Ranking antibody variants against a Pseudomonadota chaperone

Our target is a chaperone from Pseudomonadota, possibly a single domain of it: MTQTAIKKAASAAGSQSALARHLKVTPQAVQKMCATGRVPAERVLDIERLTGVHRSELRPDLYPSIPEEAGCCDAKYARHSFAPVVN

We start from this antibody Fv: VH: QVQLVQSGAEVKKPGSSVKVSCKASGGSIEYVVYSWVRQAPGQGLEYLGEVKLLLDIINYNKKFKGRVTITADKSTSTAYMELSSLRSEDTAVYYCARLRQRYGGGKTSKMYWGQGTMVTVSS VL: DVVMTQSPLSLPVTLGQPASISCRSSQSLYHEYFGLLLNWFQQRPGQSPRRLIYKASNRDSGVPDRFSGSGSGTDFTLKISRVEAEDVGVYYCMQSRRLPPTFGQGTKLEIK

Every structure and every change in binding here is a prediction, with nothing measured at the bench.

The first trial makes heavy-chain G104→T, numbering sequentially along each chain, and the variant is predicted to bind more weakly than the start. This glycine sits in CDR-H3 and just brushes target H54 and E57. With threonine, the antibody has no reliable placement on the target, so we can only infer that a branched side chain fits poorly here.

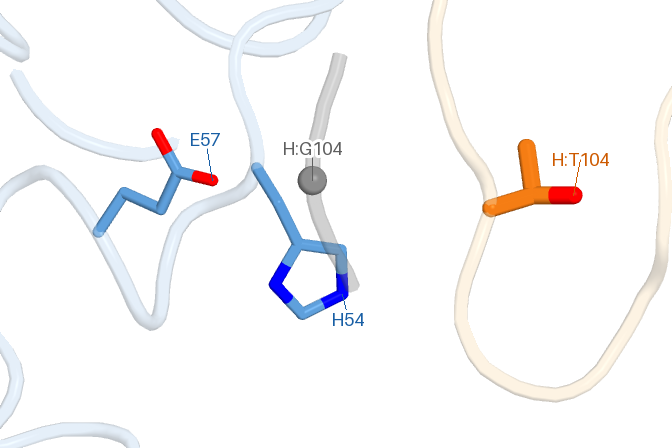
Heavy-chain G104→T is laid onto the earlier pose, with the old residue in gray, the new one in orange, and target H54 and E57 in blue. Dashes in these pictures mark polar contacts in a single prediction; a bond that most other predictions lack is treated as absent in the text.

Next comes heavy-chain G104→Y, which also ranks lower. An aromatic ring could in principle build on the glycine's faint contact with target H54, but no convincing complex emerges. We keep the glycine.

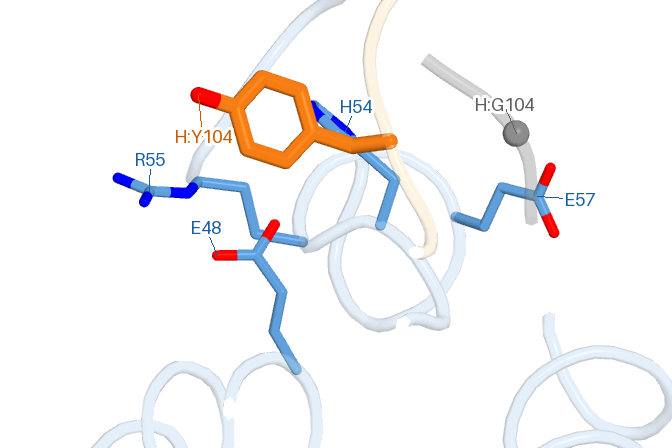
Heavy-chain G104→Y is overlaid on the earlier pose beside target E48, H54, R55 and E57.

In CDR-H2, heavy-chain L54→D is predicted to diminish binding. The leucine rests against target R49, so you might expect aspartate to offer a salt bridge, yet the variant cannot be placed with confidence. Perhaps this position needs nonpolar contact with the arginine's long side chain more than it needs an opposite charge.

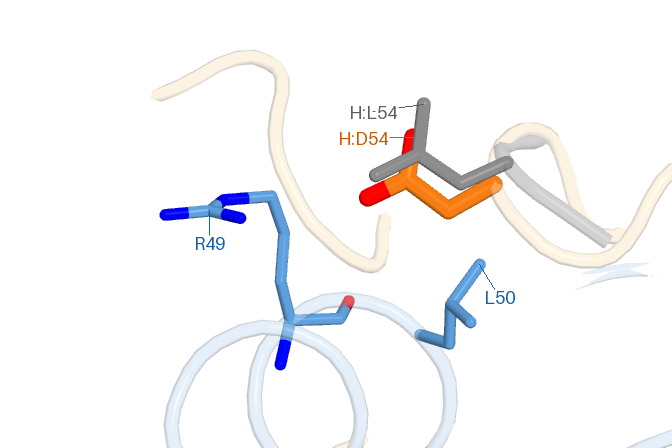
Heavy-chain L54→D is shown on the earlier pose with target R49 and L50.

Heavy-chain Q101→A, back in CDR-H3, underperforms in silico. The glutamine only grazes target T51 and G52, and the alanine variant has no dependable binding geometry. So little contact does not explain the loss, though the glutamine may help shape its own loop.

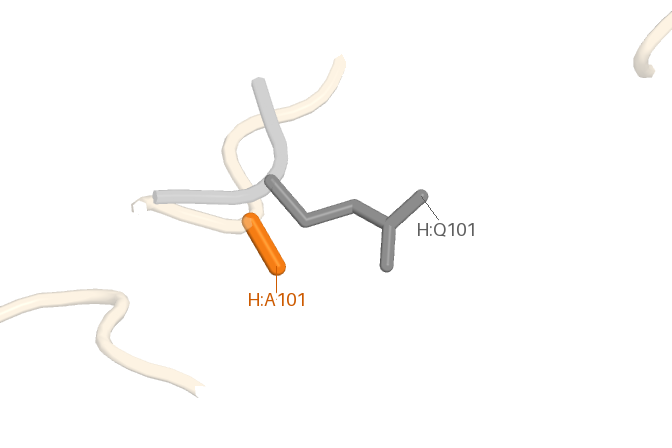
Heavy-chain Q101→A is laid onto the earlier pose, with no target residue near enough to draw.

Now we pair heavy-chain G104→S with light-chain Y33→W, and the combination is predicted to be damaging. Beforehand, the glycine skims target H54 and E57, while the CDR-L1 tyrosine lies against target K7 and K8. Afterward the placement is uncertain, and we cannot divide the blame. The starting antibody is still the best design so far.

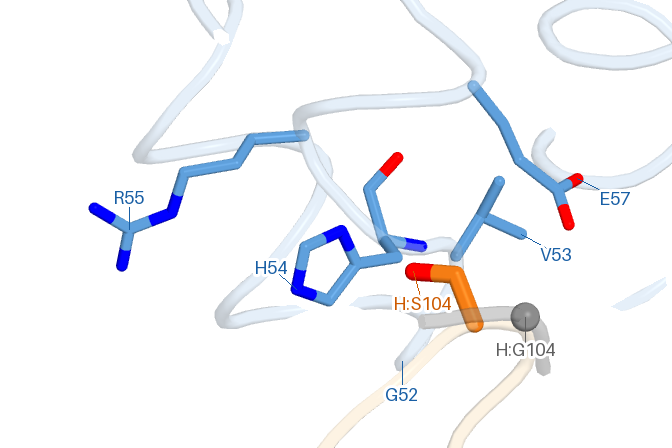
Heavy-chain G104→S is overlaid on the earlier pose near target G52, V53, H54, R55 and E57.

Another pair, heavy-chain Y31→S with light-chain L37→Q, is predicted to bind more tightly. In CDR-H1, the tyrosine lies across target E48, R49 and G52. With serine there, the antibody shifts and residue 31 forms a backbone-to-backbone hydrogen bond with target R49. A smaller side chain plausibly lets the main chains approach each other. Light-chain residue 37, in CDR-L1, has no lasting target contact in either form, but it could act indirectly, so neither change gets sole credit. We carry both forward.

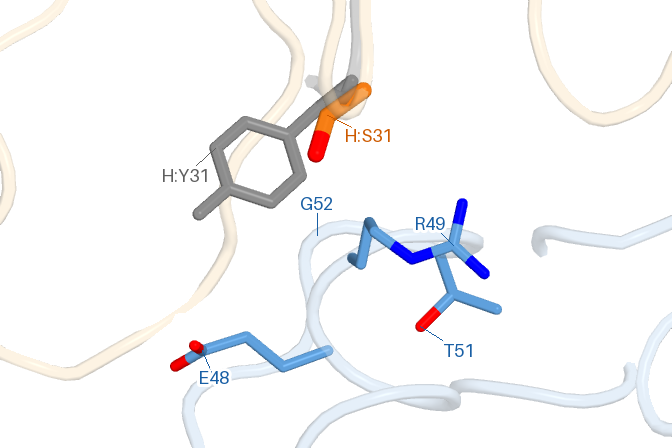
Heavy-chain Y31→S is shown with target E48, R49, T51 and G52.

On that new background, heavy-chain G104→L ranks far lower. The glycine still lies lightly against target H54 and E57, and leucine leaves us without a trustworthy complex. Hydrophobic bulk is no remedy, which suggests that the loop needs either the space glycine leaves or the backbone angles it allows.

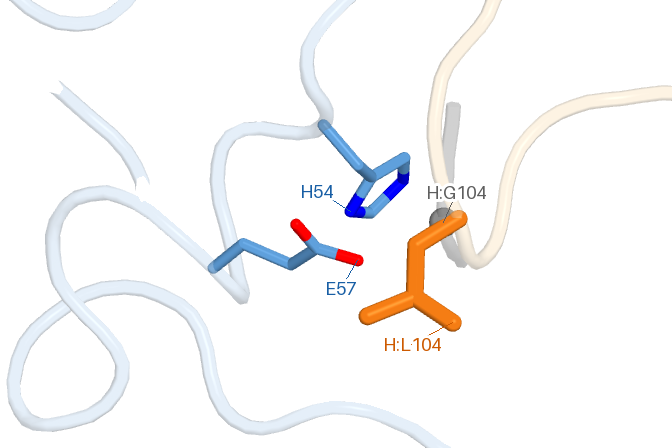
Heavy-chain G104→L is laid onto the earlier pose next to target H54 and E57.

Over in CDR-L1, light-chain F34→M is predicted to bind more weakly. Phenylalanine sits against target K8, S11 and A12, along a helix, and methionine reaches the same residues from a shifted pose. The contact partners alone do not account for the result, but a flat, rigid ring may cover this surface better than a flexible chain.

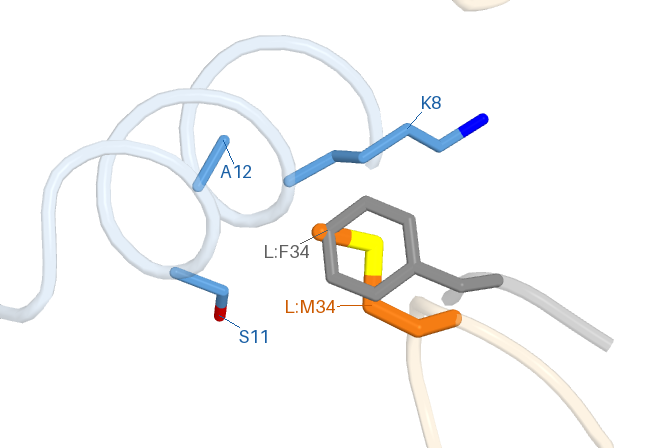
Light-chain F34→M is shown beside target K8, S11 and A12.

The next trial combines heavy-chain S31→Y and L54→Q, and it underperforms in silico. The antibody moves, and the restored tyrosine again covers target E48, R49 and G52, in place of the backbone hydrogen bond. Meanwhile, glutamine only skims target H22, R49 and L50, where leucine presses against R49. Either loss could matter, and this trial does not separate them.

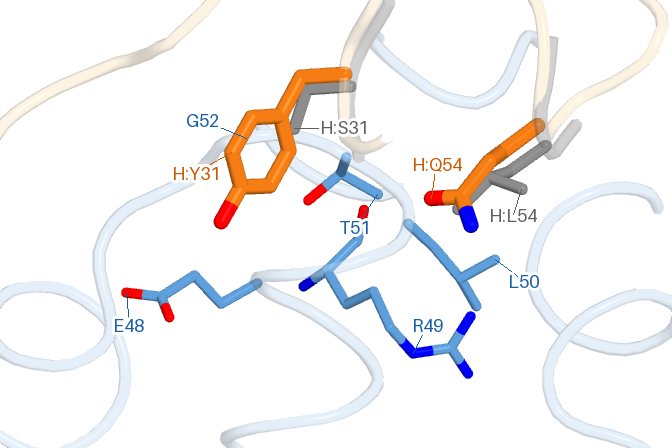
Heavy-chain S31→Y and L54→Q are shown with target E48, R49, L50, T51 and G52.

Heavy-chain E30→D, in CDR-H1, is predicted to boost binding. Both acidic residues lie against target R49, although the pose adjusts. Aspartate keeps the negative charge on a side chain one carbon shorter, so it may sit by the arginine with less flexibility to give up. That is an inference, since the contact partner is unchanged. Heavy-chain D30 joins the best design so far.

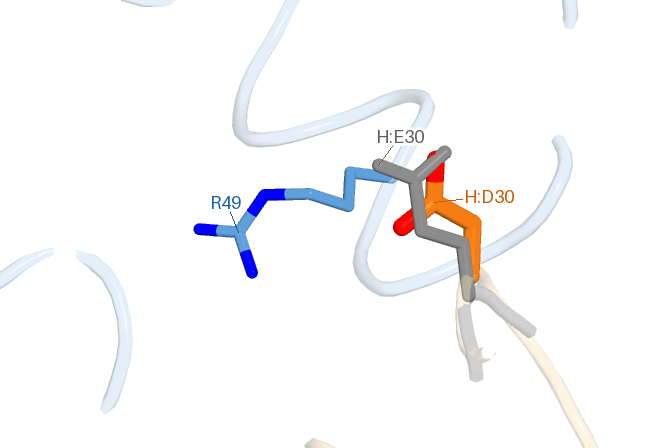
Heavy-chain E30→D is shown next to target R49.

Now take heavy-chain Y103→V, which ranks lower. This CDR-H3 tyrosine has two jobs: its backbone hydrogen-bonds to the backbone of target G52 and H54, and it nestles against target K8, G52 and V53. In a shifted pose, valine keeps the hydrogen bonds and the V53 contact but loses the packing against K8 and G52. The ring's reach seems to add something that backbone pairing cannot supply.

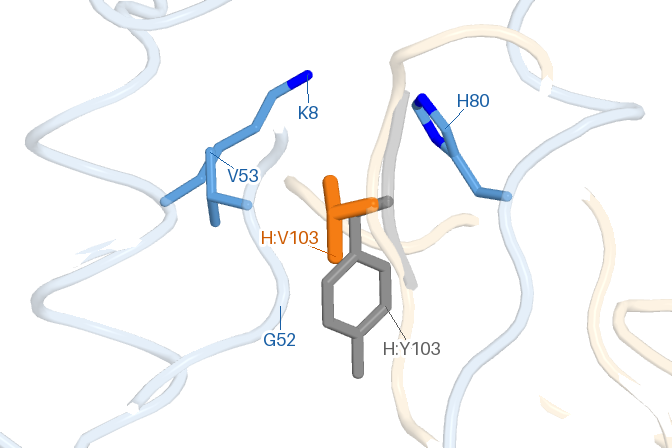
Heavy-chain Y103→V is shown with target K8, G52, V53 and H80, with the earlier antibody laid onto the new pose.

Light-chain F34→I is predicted to diminish binding. Where phenylalanine spans target K8, S11 and A12, isoleucine holds only K8. As the antibody repositions, light-chain Y33 loses target S11, though heavy-chain S31 picks up target T51. Isoleucine is hydrophobic too, so the likely problem is its shape, which is shorter and branched close to the backbone.

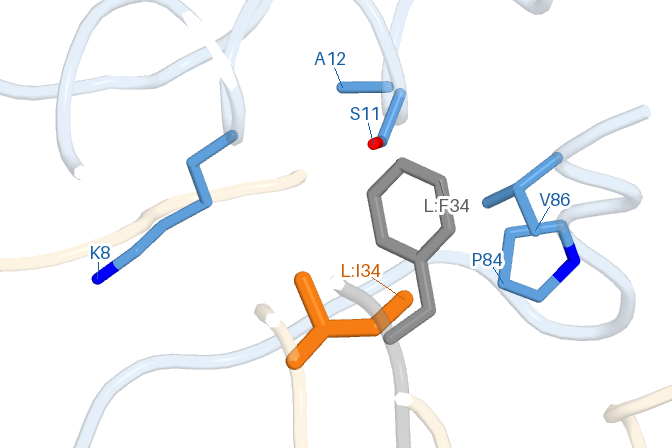
Light-chain F34→I is shown with target K8, S11, A12, P84 and V86.

We then combine heavy-chain I57→L with light-chain Y33→R, and the variant is predicted to bind far more weakly. The CDR-H2 isoleucine sits on target A13, whereas leucine merely brushes A12, A13 and G14. The tyrosine stretches along target T4, K7, K8 and S11, whereas arginine retains only K7 and brings positive charge toward the lysines. The pose changes too, with light-chain F34 losing target A12 and light-chain K55 meeting target R79 and H80. Poorer coverage of the helix is a reasonable explanation, but we cannot assign it to either change alone.

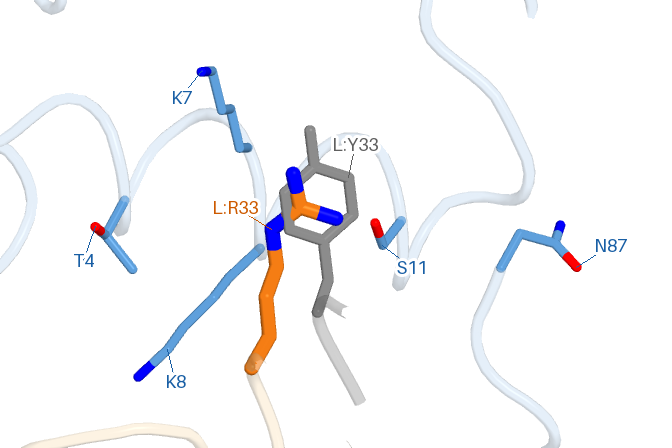
Light-chain Y33→R is shown with target T4, K7, K8, S11 and N87.

Heavy-chain G104→Y comes up again, now on the best design so far, and it ranks far lower. This time we have contacts to inspect. In place of glycine's light touch on target H54 and E57, tyrosine leans on H54 and I66. The antibody shifts, bringing heavy-chain S35 to target F82 and heavy-chain E50 into a hydrogen bond with the backbone of target A83. But heavy-chain Y103 loses its backbone hydrogen bonds to target G52 and H54, along with its packing on G52. The new contacts apparently cannot pay for disrupting the residue next door.

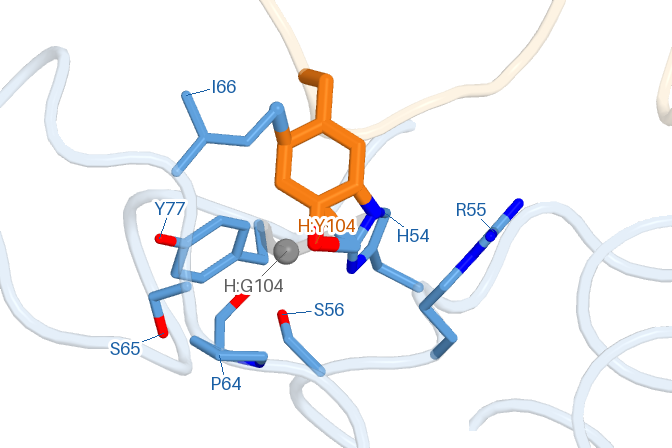
Heavy-chain G104→Y is shown near target H54, R55, S56 and I66, with the earlier antibody laid onto the new pose.

One residue along, heavy-chain G105→R is predicted to be damaging. Glycine lies at the fringe of target H54, S56 and E57, while arginine reaches target Y77 in an altered pose. Heavy-chain D30 even gains a salt bridge with target R49, so the contacts offer no clear reason for the decline. Lost loop flexibility is one possibility.

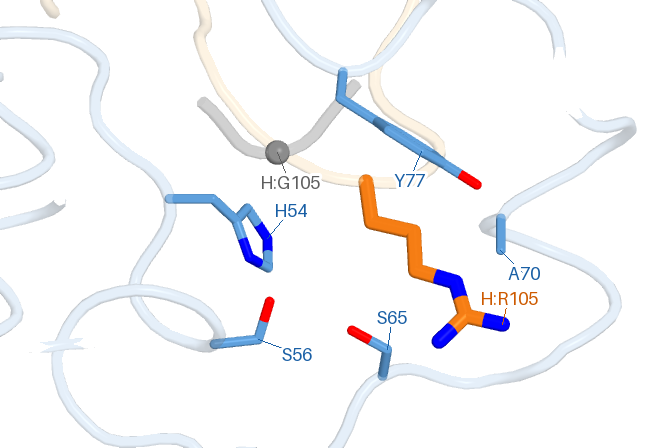
Heavy-chain G105→R is shown with target H54, S56, S65, A70 and Y77.

In CDR-L3, light-chain P101→H outperforms the best design so far in silico. Neither proline nor histidine makes a persistent contact with the target, so the interface does not explain this result. Replacing proline might relax the loop or alter how the antibody's chains fit together. We carry the histidine forward.

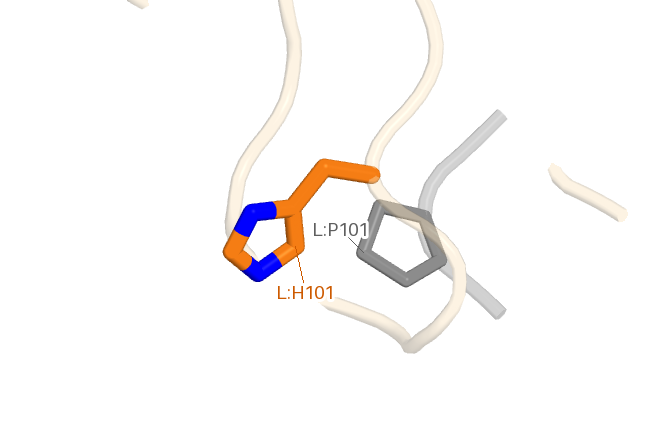
Light-chain P101→H is shown with no target residue close enough to draw.

Light-chain F34→N is predicted to bind more weakly. The ring's packing against target K8, S11 and A12 dwindles to a glancing contact with K8 and S11, and neighboring light-chain Y33 loses target T4 and S11. A small polar amide seems unable to cover the helix or support the adjacent tyrosine as phenylalanine does.

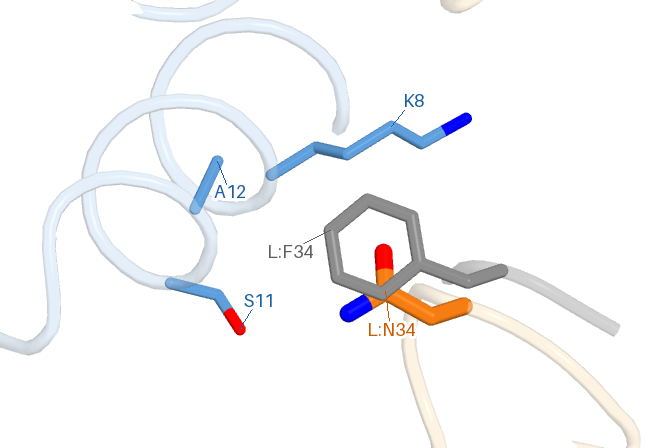
Light-chain F34→N is shown beside target K8, S11 and A12.

Heavy-chain S31→E together with heavy-chain Q101→H ranks far lower. Going in, the serine has its backbone hydrogen bond to target R49 and rests against T51, while the glutamine grazes target T51 and G52. The variant has no credible placement. Glutamate could be repelled by target E48, or histidine could disturb CDR-H3, but neither change is tested alone and we keep neither.

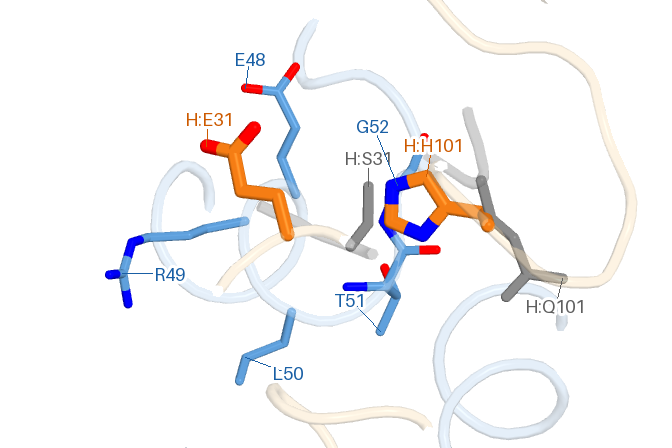
Heavy-chain S31→E and Q101→H are laid onto the earlier pose beside target E48, R49, L50, T51 and G52.

The best design overall therefore carries heavy-chain E30→D and Y31→S with light-chain L37→Q and P101→H. It ranks far higher than the start, and its interface is predicted with confidence.

Here is its sequence: VH: QVQLVQSGAEVKKPGSSVKVSCKASGGSIDSVVYSWVRQAPGQGLEYLGEVKLLLDIINYNKKFKGRVTITADKSTSTAYMELSSLRSEDTAVYYCARLRQRYGGGKTSKMYWGQGTMVTVSS VL: DVVMTQSPLSLPVTLGQPASISCRSSQSLYHEYFGLQLNWFQQRPGQSPRRLIYKASNRDSGVPDRFSGSGSGTDFTLKISRVEAEDVGVYYCMQSRRLPHTFGQGTKLEIK

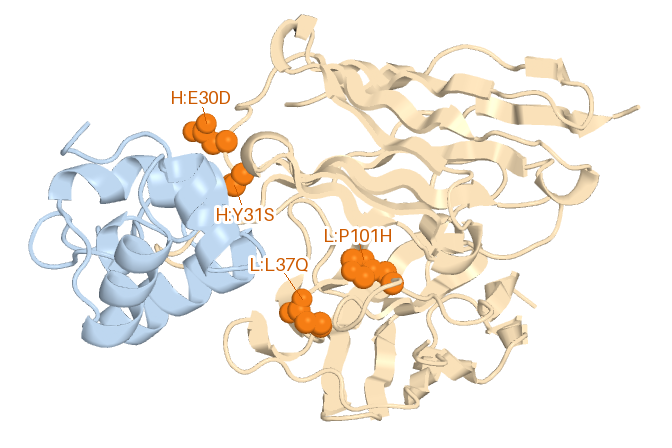
The whole final complex is shown with the target in pale blue, the antibody in pale orange, and the side chains that differ from the start as orange spheres.

So what does this target want from a binder? The predictions favor close backbone pairing, supported by aromatic packing. Heavy-chain Y103 pairs with the backbone of target G52 and H54 while reaching across to K8, and heavy-chain K107 also rests against H54. Light-chain Y33 and F34 cover the target helix from T4 to A12, where phenylalanine at position 34 is favored over methionine, isoleucine and asparagine.

Around target R49, the predictions favor a short acid at heavy-chain 30, which forms a salt bridge in the final model, and a nonpolar leucine at heavy-chain 54. They also favor a small serine at heavy-chain 31, although its gain appears only alongside light-chain Q37. Hydrophobic heavy-chain L55 and I57 together cover target A13, H22 and L50, with CDR-H2 adding hydrogen bonds to target A12 and H22. Histidine at light-chain 101 is preferred without any steady target contact.

What the predictions discourage is replacing the glycines at heavy-chain 104 and 105, trimming heavy-chain Q101, or giving up the aromatic rings that meet the target helix. A residue that hardly touches the target is not necessarily free to change, and a new contact is a poor trade if it costs the backbone pairing.